A binder for this site on a Sel1 repeat family protein has to cover nonpolar side chains while also accommodating the arginines and glutamates scattered among them. Burying a greasy patch is favorable, but burying a charge without a partner is costly, and here the two kinds of surface lie side by side.

The target sequence: MDYVLRRREPEASNTSDAAVADNPRQTAQWLLACAAQGELEAQALLGQILLDGHGIQRDPALARRWFSIAAARGHSMAINMLGRCHEHGWGGATDLPAALNCYQSAAAKGLDWAMYNQANLLATGRAGVVDLAQAFCLYQQAAELGHAKSMNLLGRFYEEGTVVLADPQTALEWFRRSAEGGDFRGQFSYAGRLLEQGDLTGAISWFNTALATGNLNFLRSASRTLQGLNHPELYDISQRYAQRTAELESSV

The starting binder, a 68-residue minibinder: MSAREIIRKFMRKVDRIAREYGVELSPGDRREIRRLIERYVYNGNLEKARELLMKLRVAFEYKDYNKD

The two are predicted to dock like this:
Amino acid sequence: MDYVLRRREPEASNTSDAAVADNPRQTAQWLLACAAQGELEAQALLGQILLDGHGIQRDPALARRWFSIAAARGHSMAINMLGRCHEHGWGGATDLPAALNCYQSAAAKGLDWAMYNQANLLATGRAGVVDLAQAFCLYQQAAELGHAKSMNLLGRFYEEGTVVLADPQTALEWFRRSAEGGDFRGQFSYAGRLLEQGDLTGAISWFNTALATGNLNFLRSASRTLQGLNHPELYDISQRYAQRTAELESSV
Amino acid sequence: MSAREIIRKFMRKVDRIAREYGVELSPGDRREIRRLIERYVYNGNLEKARELLMKLRVAFEYKDYNKD
Repeated sequence: MDYVLRRREPEASNTSDAAVADNPRQTAQWLLACAAQGELEAQALLGQILLDGHGIQRDPALARRWFSIAAARGHSMAINMLGRCHEHGWGGATDLPAALNCYQSAAAKGLDWAMYNQANLLATGRAGVVDLAQAFCLYQQAAELGHAKSMNLLGRFYEEGTVVLADPQTALEWFRRSAEGGDFRGQFSYAGRLLEQGDLTGAISWFNTALATGNLNFLRSASRTLQGLNHPELYDISQRYAQRTAELESSV
Repeated sequence: MSAREIIRKFMRKVDRIAREYGVELSPGDRREIRRLIERYVYNGNLEKARELLMKLRVAFEYKDYNKD
């Protein structure tokens, strides 16, 4: 549920599109009725399908309004999605300070994706405030809840010694957890560390796992990285990365 | 290590991070990043230069995440 509300991925195995996808038009009609009767989850889900155009004509302005209704009632994912609307200008004007406030509110309710989004705005300063120390703490909180993308970034903080003293062992553990949590960049990072340690079998296993779920930008860069190593035992996996990259480029 | 060598090392890291996310830095953007790193290094503020690398990494990952 939270993953579907947060974003829609085109990958079949990686998305948990719920039974909502079986008959999109009937599901939209049901959500409209339930939302009108005040059902909180229906109000949040209605916002999502209106934003995506799933079973109903895409209407970002109406989506934002339904997110606002659910958010006013404390629905944490709706608060986060209202923040996304403010950040990206969906259904209204871009308002980065408002986005940051939404993420802070949803993060305070324990939503790991909101911690990640708040941290990203604080790290980049896009909302007018740069606070990398607070971003680190939010990535850590999200990572402790199982947020795999935050685990990978946390590993980078420890690897480089940014905000915290450099600690390669702690970085390695966070990369491992990110890999096990399903983040393809974390899987590639961890595979690289296993390779450096001489664990070729483990490295290839994790490179294969990242290949299955990686997006085009990742696969493009990862393919070049693997080729640049000129490692005889990585030739087969390197070729699979290049082949998958070409497949995705031809379908775009 | 000289300031120029430190700056070169930071710029190699910038280029590596950009490549990791499939980002082509325009010559103008790269030049501005270099100027910031030069300012930090000549002021003895290597911590700020490291923070800039992390800021870039988050910005590139976040753009890639938002495309998905």

All structures here are models, so read every effect on binding as a computed prediction, not a measurement.

The binder meets the target mainly through its first and third helices. From helix 1, binder K13 and E20 form salt bridges with target E160 and R156. From helix 3, binder M54 and V58 cover nonpolar surface around target L132, F157 and A123. Each variant is compared with the parent, the best design up to that point, and mutated positions always belong to the binder.

The first variant changes Y to E at position 62, in helix 3, and the modelled interaction gets stronger. The tyrosine hydrogen-bonded to target E87 and rested against N120. The glutamate keeps the N120 contact and forms a salt bridge with target R126, which probably outweighs the cost of sitting near the negative E87. This variant becomes the parent.

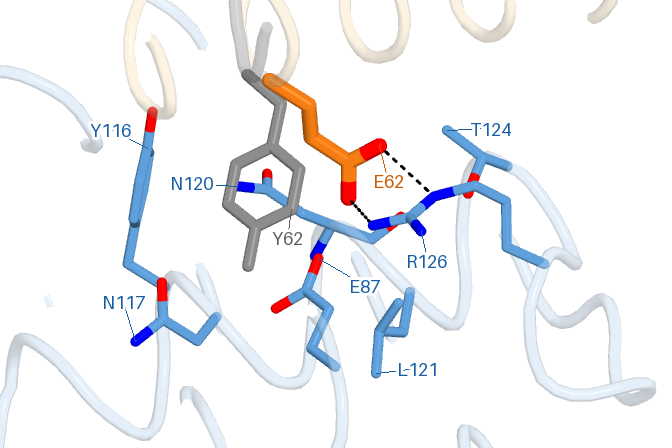
Y to E at position 62 near target E87, N120 and R126, with the old side chain in gray, the new one in orange and target residues in blue. In every panel, a dashed line is a polar contact in that particular model; the description keeps to bonds found in a majority of the models.

Changing L to K at position 53 and M to Q at position 54, both in helix 3, gives a large predicted loss. Residue 53 only grazes target E160 in either form. Binder M54 lay against target L132, R156 and F157, whereas the glutamine touches F157 and T162. A polar amide is plausibly a poor cover for this greasy patch, though the lysine may share the blame.

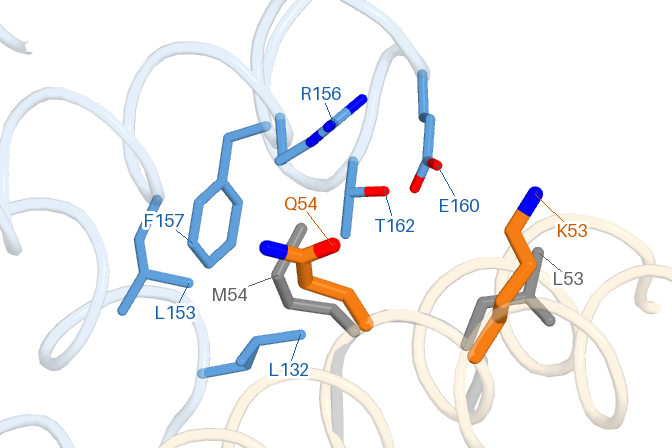
L to K at position 53 and M to Q at position 54, with target L132, R156, F157 and E160.

With E to L at position 20 and Y to F at position 21, in helix 1, computed binding goes down sharply. Binder E20 had a salt bridge with target R156 and backbone hydrogen bonds to R185 and S221; the leucine keeps none of these. The phenylalanine still leans on target R185, as the tyrosine did. The lost charge pair is a likely cause, but the missing hydroxyl is not tested separately.

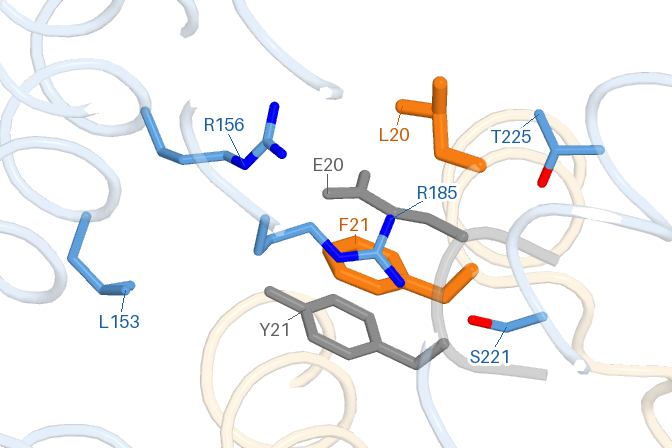
E to L at position 20 and Y to F at position 21, with target R156, R185 and S221.

Pairing E to M at position 20 with A to V at position 59 is predicted to destabilize the complex greatly. The methionine preserves the backbone hydrogen bonds and lies along target R156, but cannot pair with its charge. In helix 3, the valine makes fuller contact with target T124 than the alanine did. Losing the R156 salt bridge is again suspect, although the bulkier valine could also contribute.

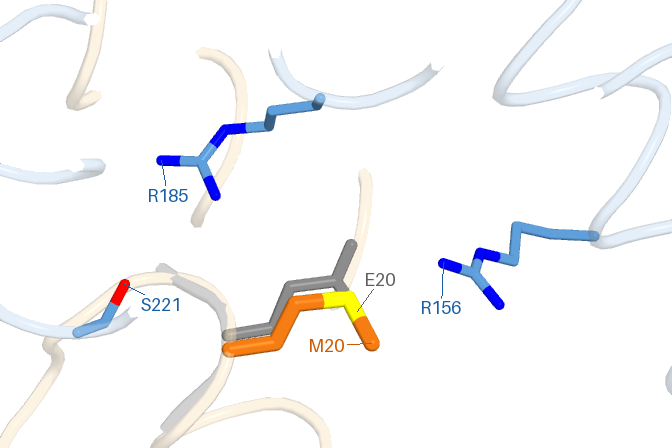
E to M at position 20, with target R156, R185 and S221.

The next variant carries Y to D at position 21 and E to L at position 51, and the modelled interaction gets much weaker. In the parent, binder Y21 rests on target R185 and binder E51, in helix 3, on target L132. The variant cannot be placed reliably on the target, so there are no new contacts to explain the result.

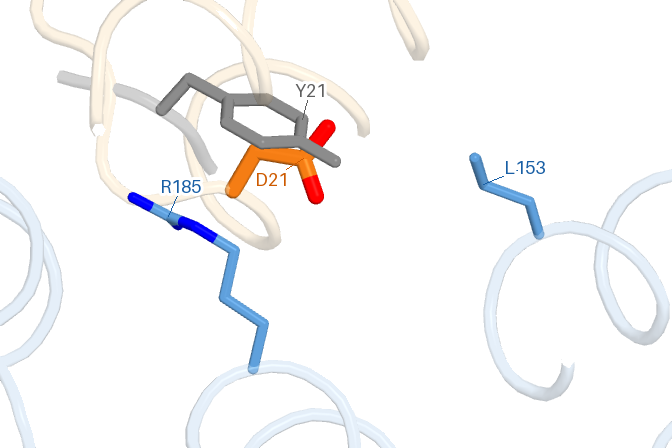
Y to D at position 21, with target L153 and R185.

Y to Q at position 21, together with D to W at position 68, brings a large predicted loss. The glutamine hydrogen-bonds to target R185 in place of the ring's contact. The binder's last residue, previously without a lasting partner, now reaches target Q48, M77 and W113. The binder settles in a different position, losing contacts from M54 to target L132 and from D64 to target N217. The tryptophan's new contacts may come at the expense of the original fit.

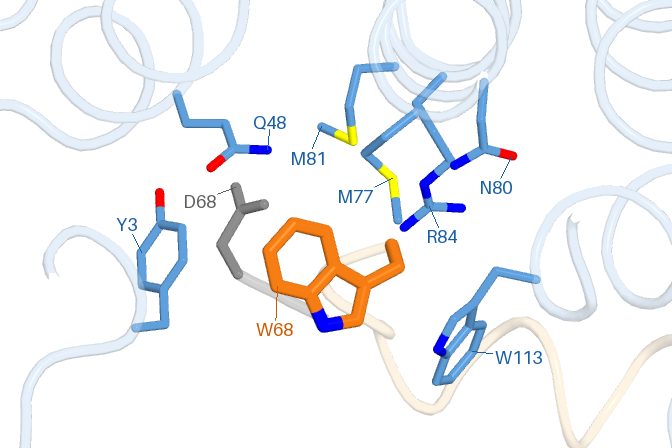
D to W at position 68 near target Q48, M77 and W113, with the old binder overlaid on the new pose.

When E goes to L at position 62, computed binding goes down. The leucine still touches target N120 and removes the like-charge pairing with E87, but it gives up the R126 salt bridge, and the binder moves on the target. This supports the idea that the salt bridge is worth more than the repulsion costs.

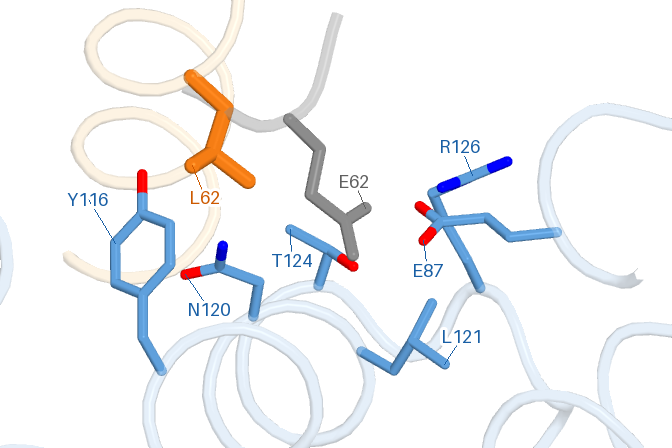
E to L at position 62, with target E87, N120 and R126.

Combining Y to L at position 21 with R to E at position 50 makes the modelled interaction far weaker. The mutations remove the ring beside target R185 and the helix 3 arginine that hydrogen-bonded to the backbone of target G161. No dependable bound arrangement emerges, so contacts cannot show which mutation matters more.

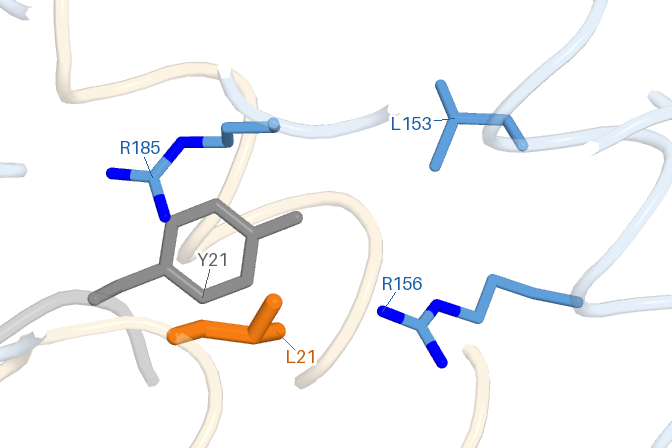
Y to L at position 21, with target L153, R156 and R185.

Reversing the charge with E to K at position 62 is predicted to destabilize the complex. The lysine keeps the N120 contact and forms a salt bridge with target E87 instead of R126. With oppositely charged target residues both in reach, R126 appears to be the more rewarding partner.

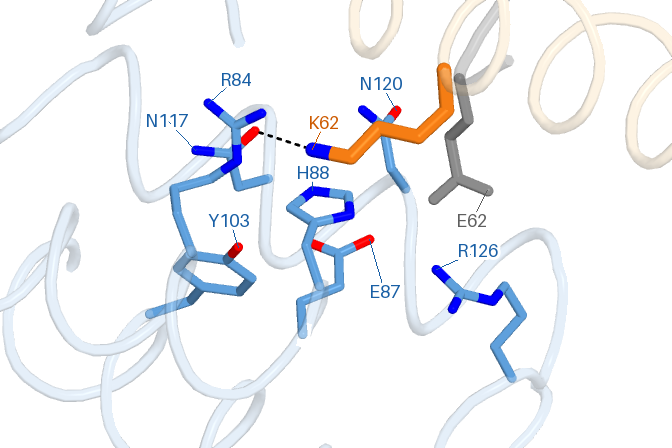
E to K at position 62, with target E87, N120 and R126.

E to M at position 51 leaves computed binding essentially unchanged. Both side chains lie against target L132, suggesting that a long, flexible chain serves here whether or not it is charged. The parent is kept.

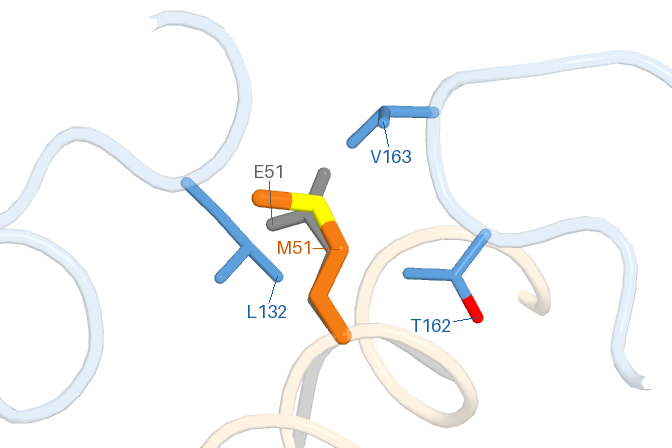
E to M at position 51, with target L132, T162 and V163.

Trimming R to A at position 50 gives a predicted loss. The hydrogen bond to the backbone of target G161 disappears, and the alanine only brushes T162. A long, positive side chain may suit this spot, next to the acidic target E160.

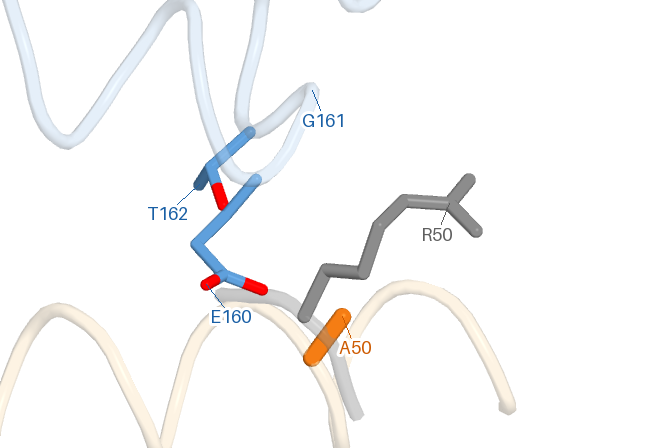
R to A at position 50, with target E160, G161 and T162.

With I to H at position 17 and Y to D at position 65, the modelled interaction gets much weaker. The helix 1 isoleucine had no regular target partner, and the histidine hardly reaches E160. Binder Y65, late in helix 3, sat among target R84, W113 and Y116; the aspartate instead hydrogen-bonds to Y116 and pairs with K149. These polar links may not replace a broad aromatic contact, though the histidine could also disturb the binder's own fold.

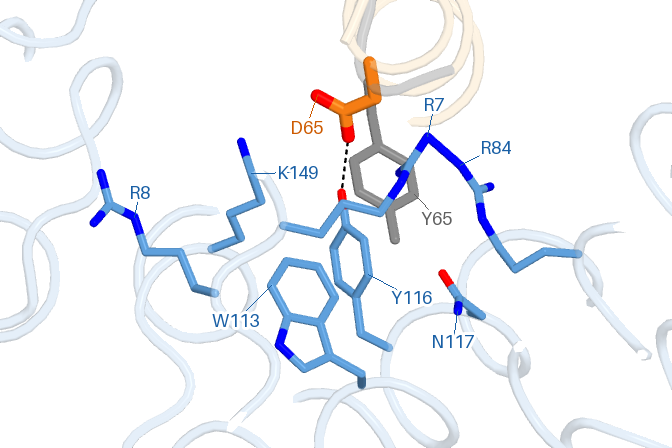
Y to D at position 65, with target R84, W113, Y116 and K149.

Changing R to D at position 19 and G to D at position 22 makes computed binding go up. The old residues, in helix 1 and the loop after it, only skimmed target S221. Binder D19 now forms a salt bridge with target R224 and backbone hydrogen bonds to S221 and R224. Binder D22 lies against target N217 and pairs with R220 and R224. Elsewhere, binder R50 and L53 gain contact with target E160. Matching a basic patch with acids is the likely benefit, though neither mutation can be credited alone. Both join E62 in the new parent.

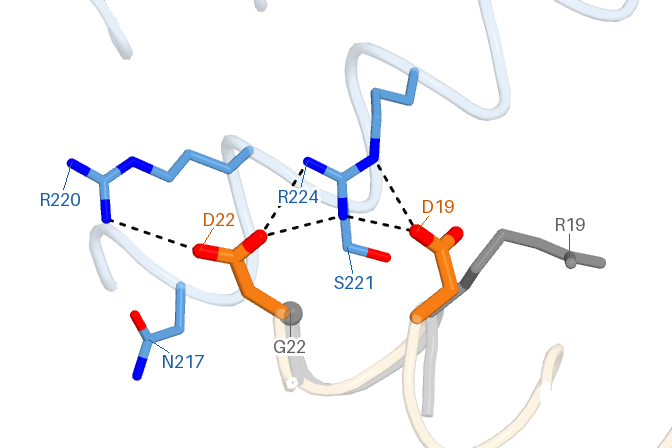
R to D at position 19 and G to D at position 22, with target N217, R220, S221 and R224.

K to Q at position 55, in helix 3, makes no appreciable difference to the modelled interaction. The lysine had only glancing contact with target A123, T124 and V130. The glutamine hydrogen-bonds to the A123 backbone and touches L132, while binder L53 loses its contact with target E160. These changes may offset each other, and the mutation is not carried forward.

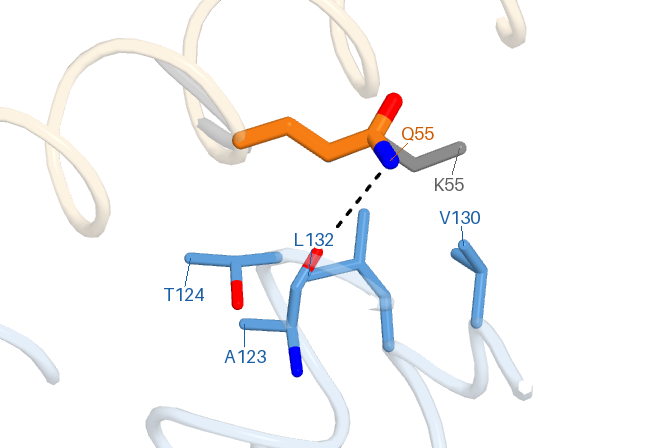
K to Q at position 55, with target A123, T124, V130 and L132.

For D to S at position 68, computed binding stays about level. In the current parent the aspartate touches target R8, while the serine finds no consistent partner. This contact at the binder's tip seems to add little, and the parent stays.

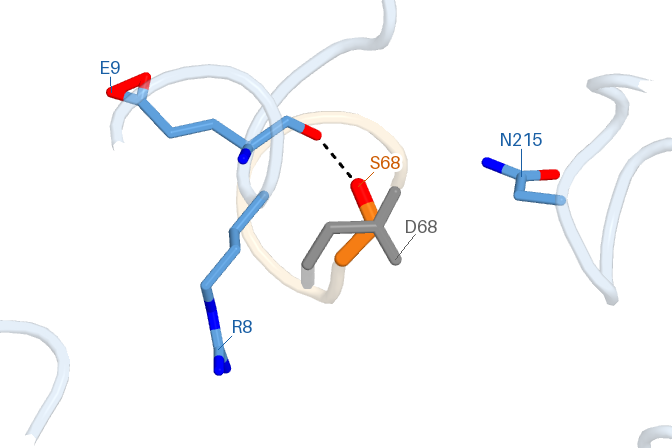
D to S at position 68, with target R8, E9 and N215.

R to K at position 50, combined with D to S at position 68, yields neither a predicted gain nor a loss, and the parent is retained. The serine again lets go of target R8. The lysine loses the hydrogen bond to target G161 and makes only light contact with E160, G161 and T162. Since lysine is tolerated here and alanine was not in the earlier parent, length or positive charge may matter more than that hydrogen bond.

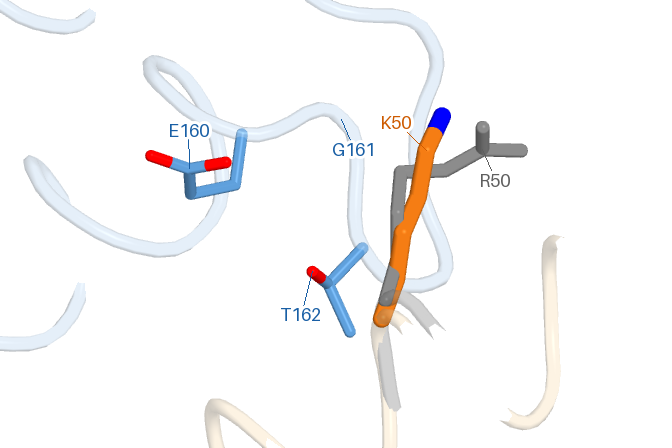
R to K at position 50, with target E160, G161 and T162.

D to N at position 22 with R to K at position 57 is predicted to destabilize the complex severely. The asparagine hydrogen-bonds to target N217 and R224 but cannot keep the salt bridges to R220 and R224. In helix 3, the lysine stays against target R156, like charge and all, but loses the arginine's contact with L153. Neutralizing residue 22 is a plausible cause, though the lysine's effect cannot be separated from it.

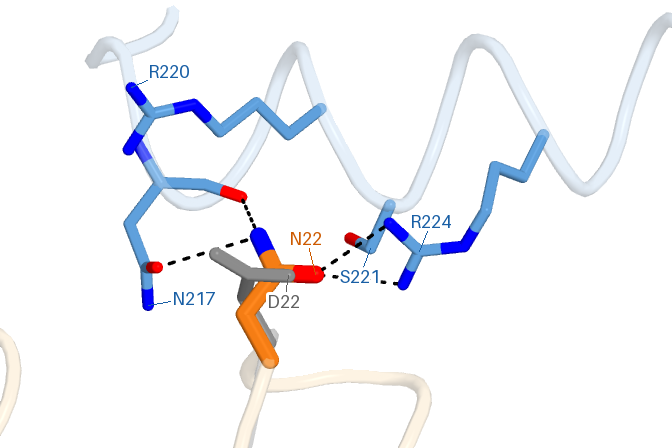
D to N at position 22, with target N217, R220, S221 and R224.

The best design overall carries R to D at position 19, G to D at position 22 and Y to E at position 62. Its predicted binding is far stronger than that of the start, and its interface is modelled with confidence.

Its sequence: MSAREIIRKFMRKVDRIADEYDVELSPGDRREIRRLIERYVYNGNLEKARELLMKLRVAFEEKDYNKD

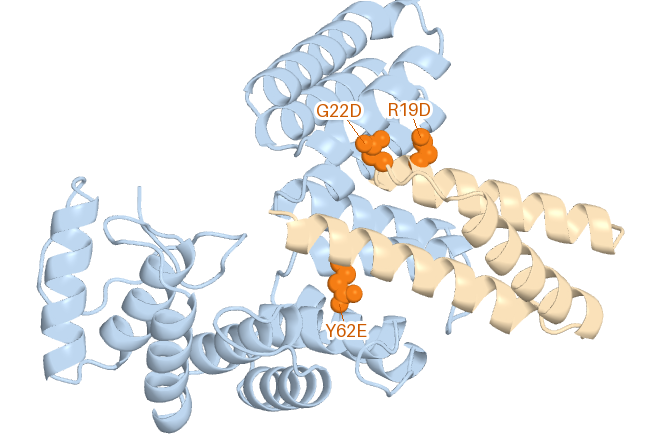
The final complex, with the target in pale blue, the binder in pale orange and side chains that differ from the start as orange spheres.

For this target, the predictions favor acidic binder residues facing its arginines: aspartates at 19 and 22 for R220 and R224, glutamate at 20 for R156, and glutamate at 62 for R126, even with E87 nearby. Binder K13 and D64 pair with target E160 and R185, but are never varied.

Between these charges, the models favor keeping binder M54 over target L132 and F157, Y21 against target R185, R57 along target L153, and Y65 beside target W113 and Y116. That evidence, like the case for positions 19, 20 and 22, comes from paired mutations. Binder position 50 appears to need a long basic side chain, while 51 tolerates methionine, 55 glutamine and 68 serine. The predictions argue against neutralizing the acids that face arginines, placing leucine or lysine at 62, shortening residue 50 to alanine, or exchanging the tyrosines and M54 for smaller or more polar residues.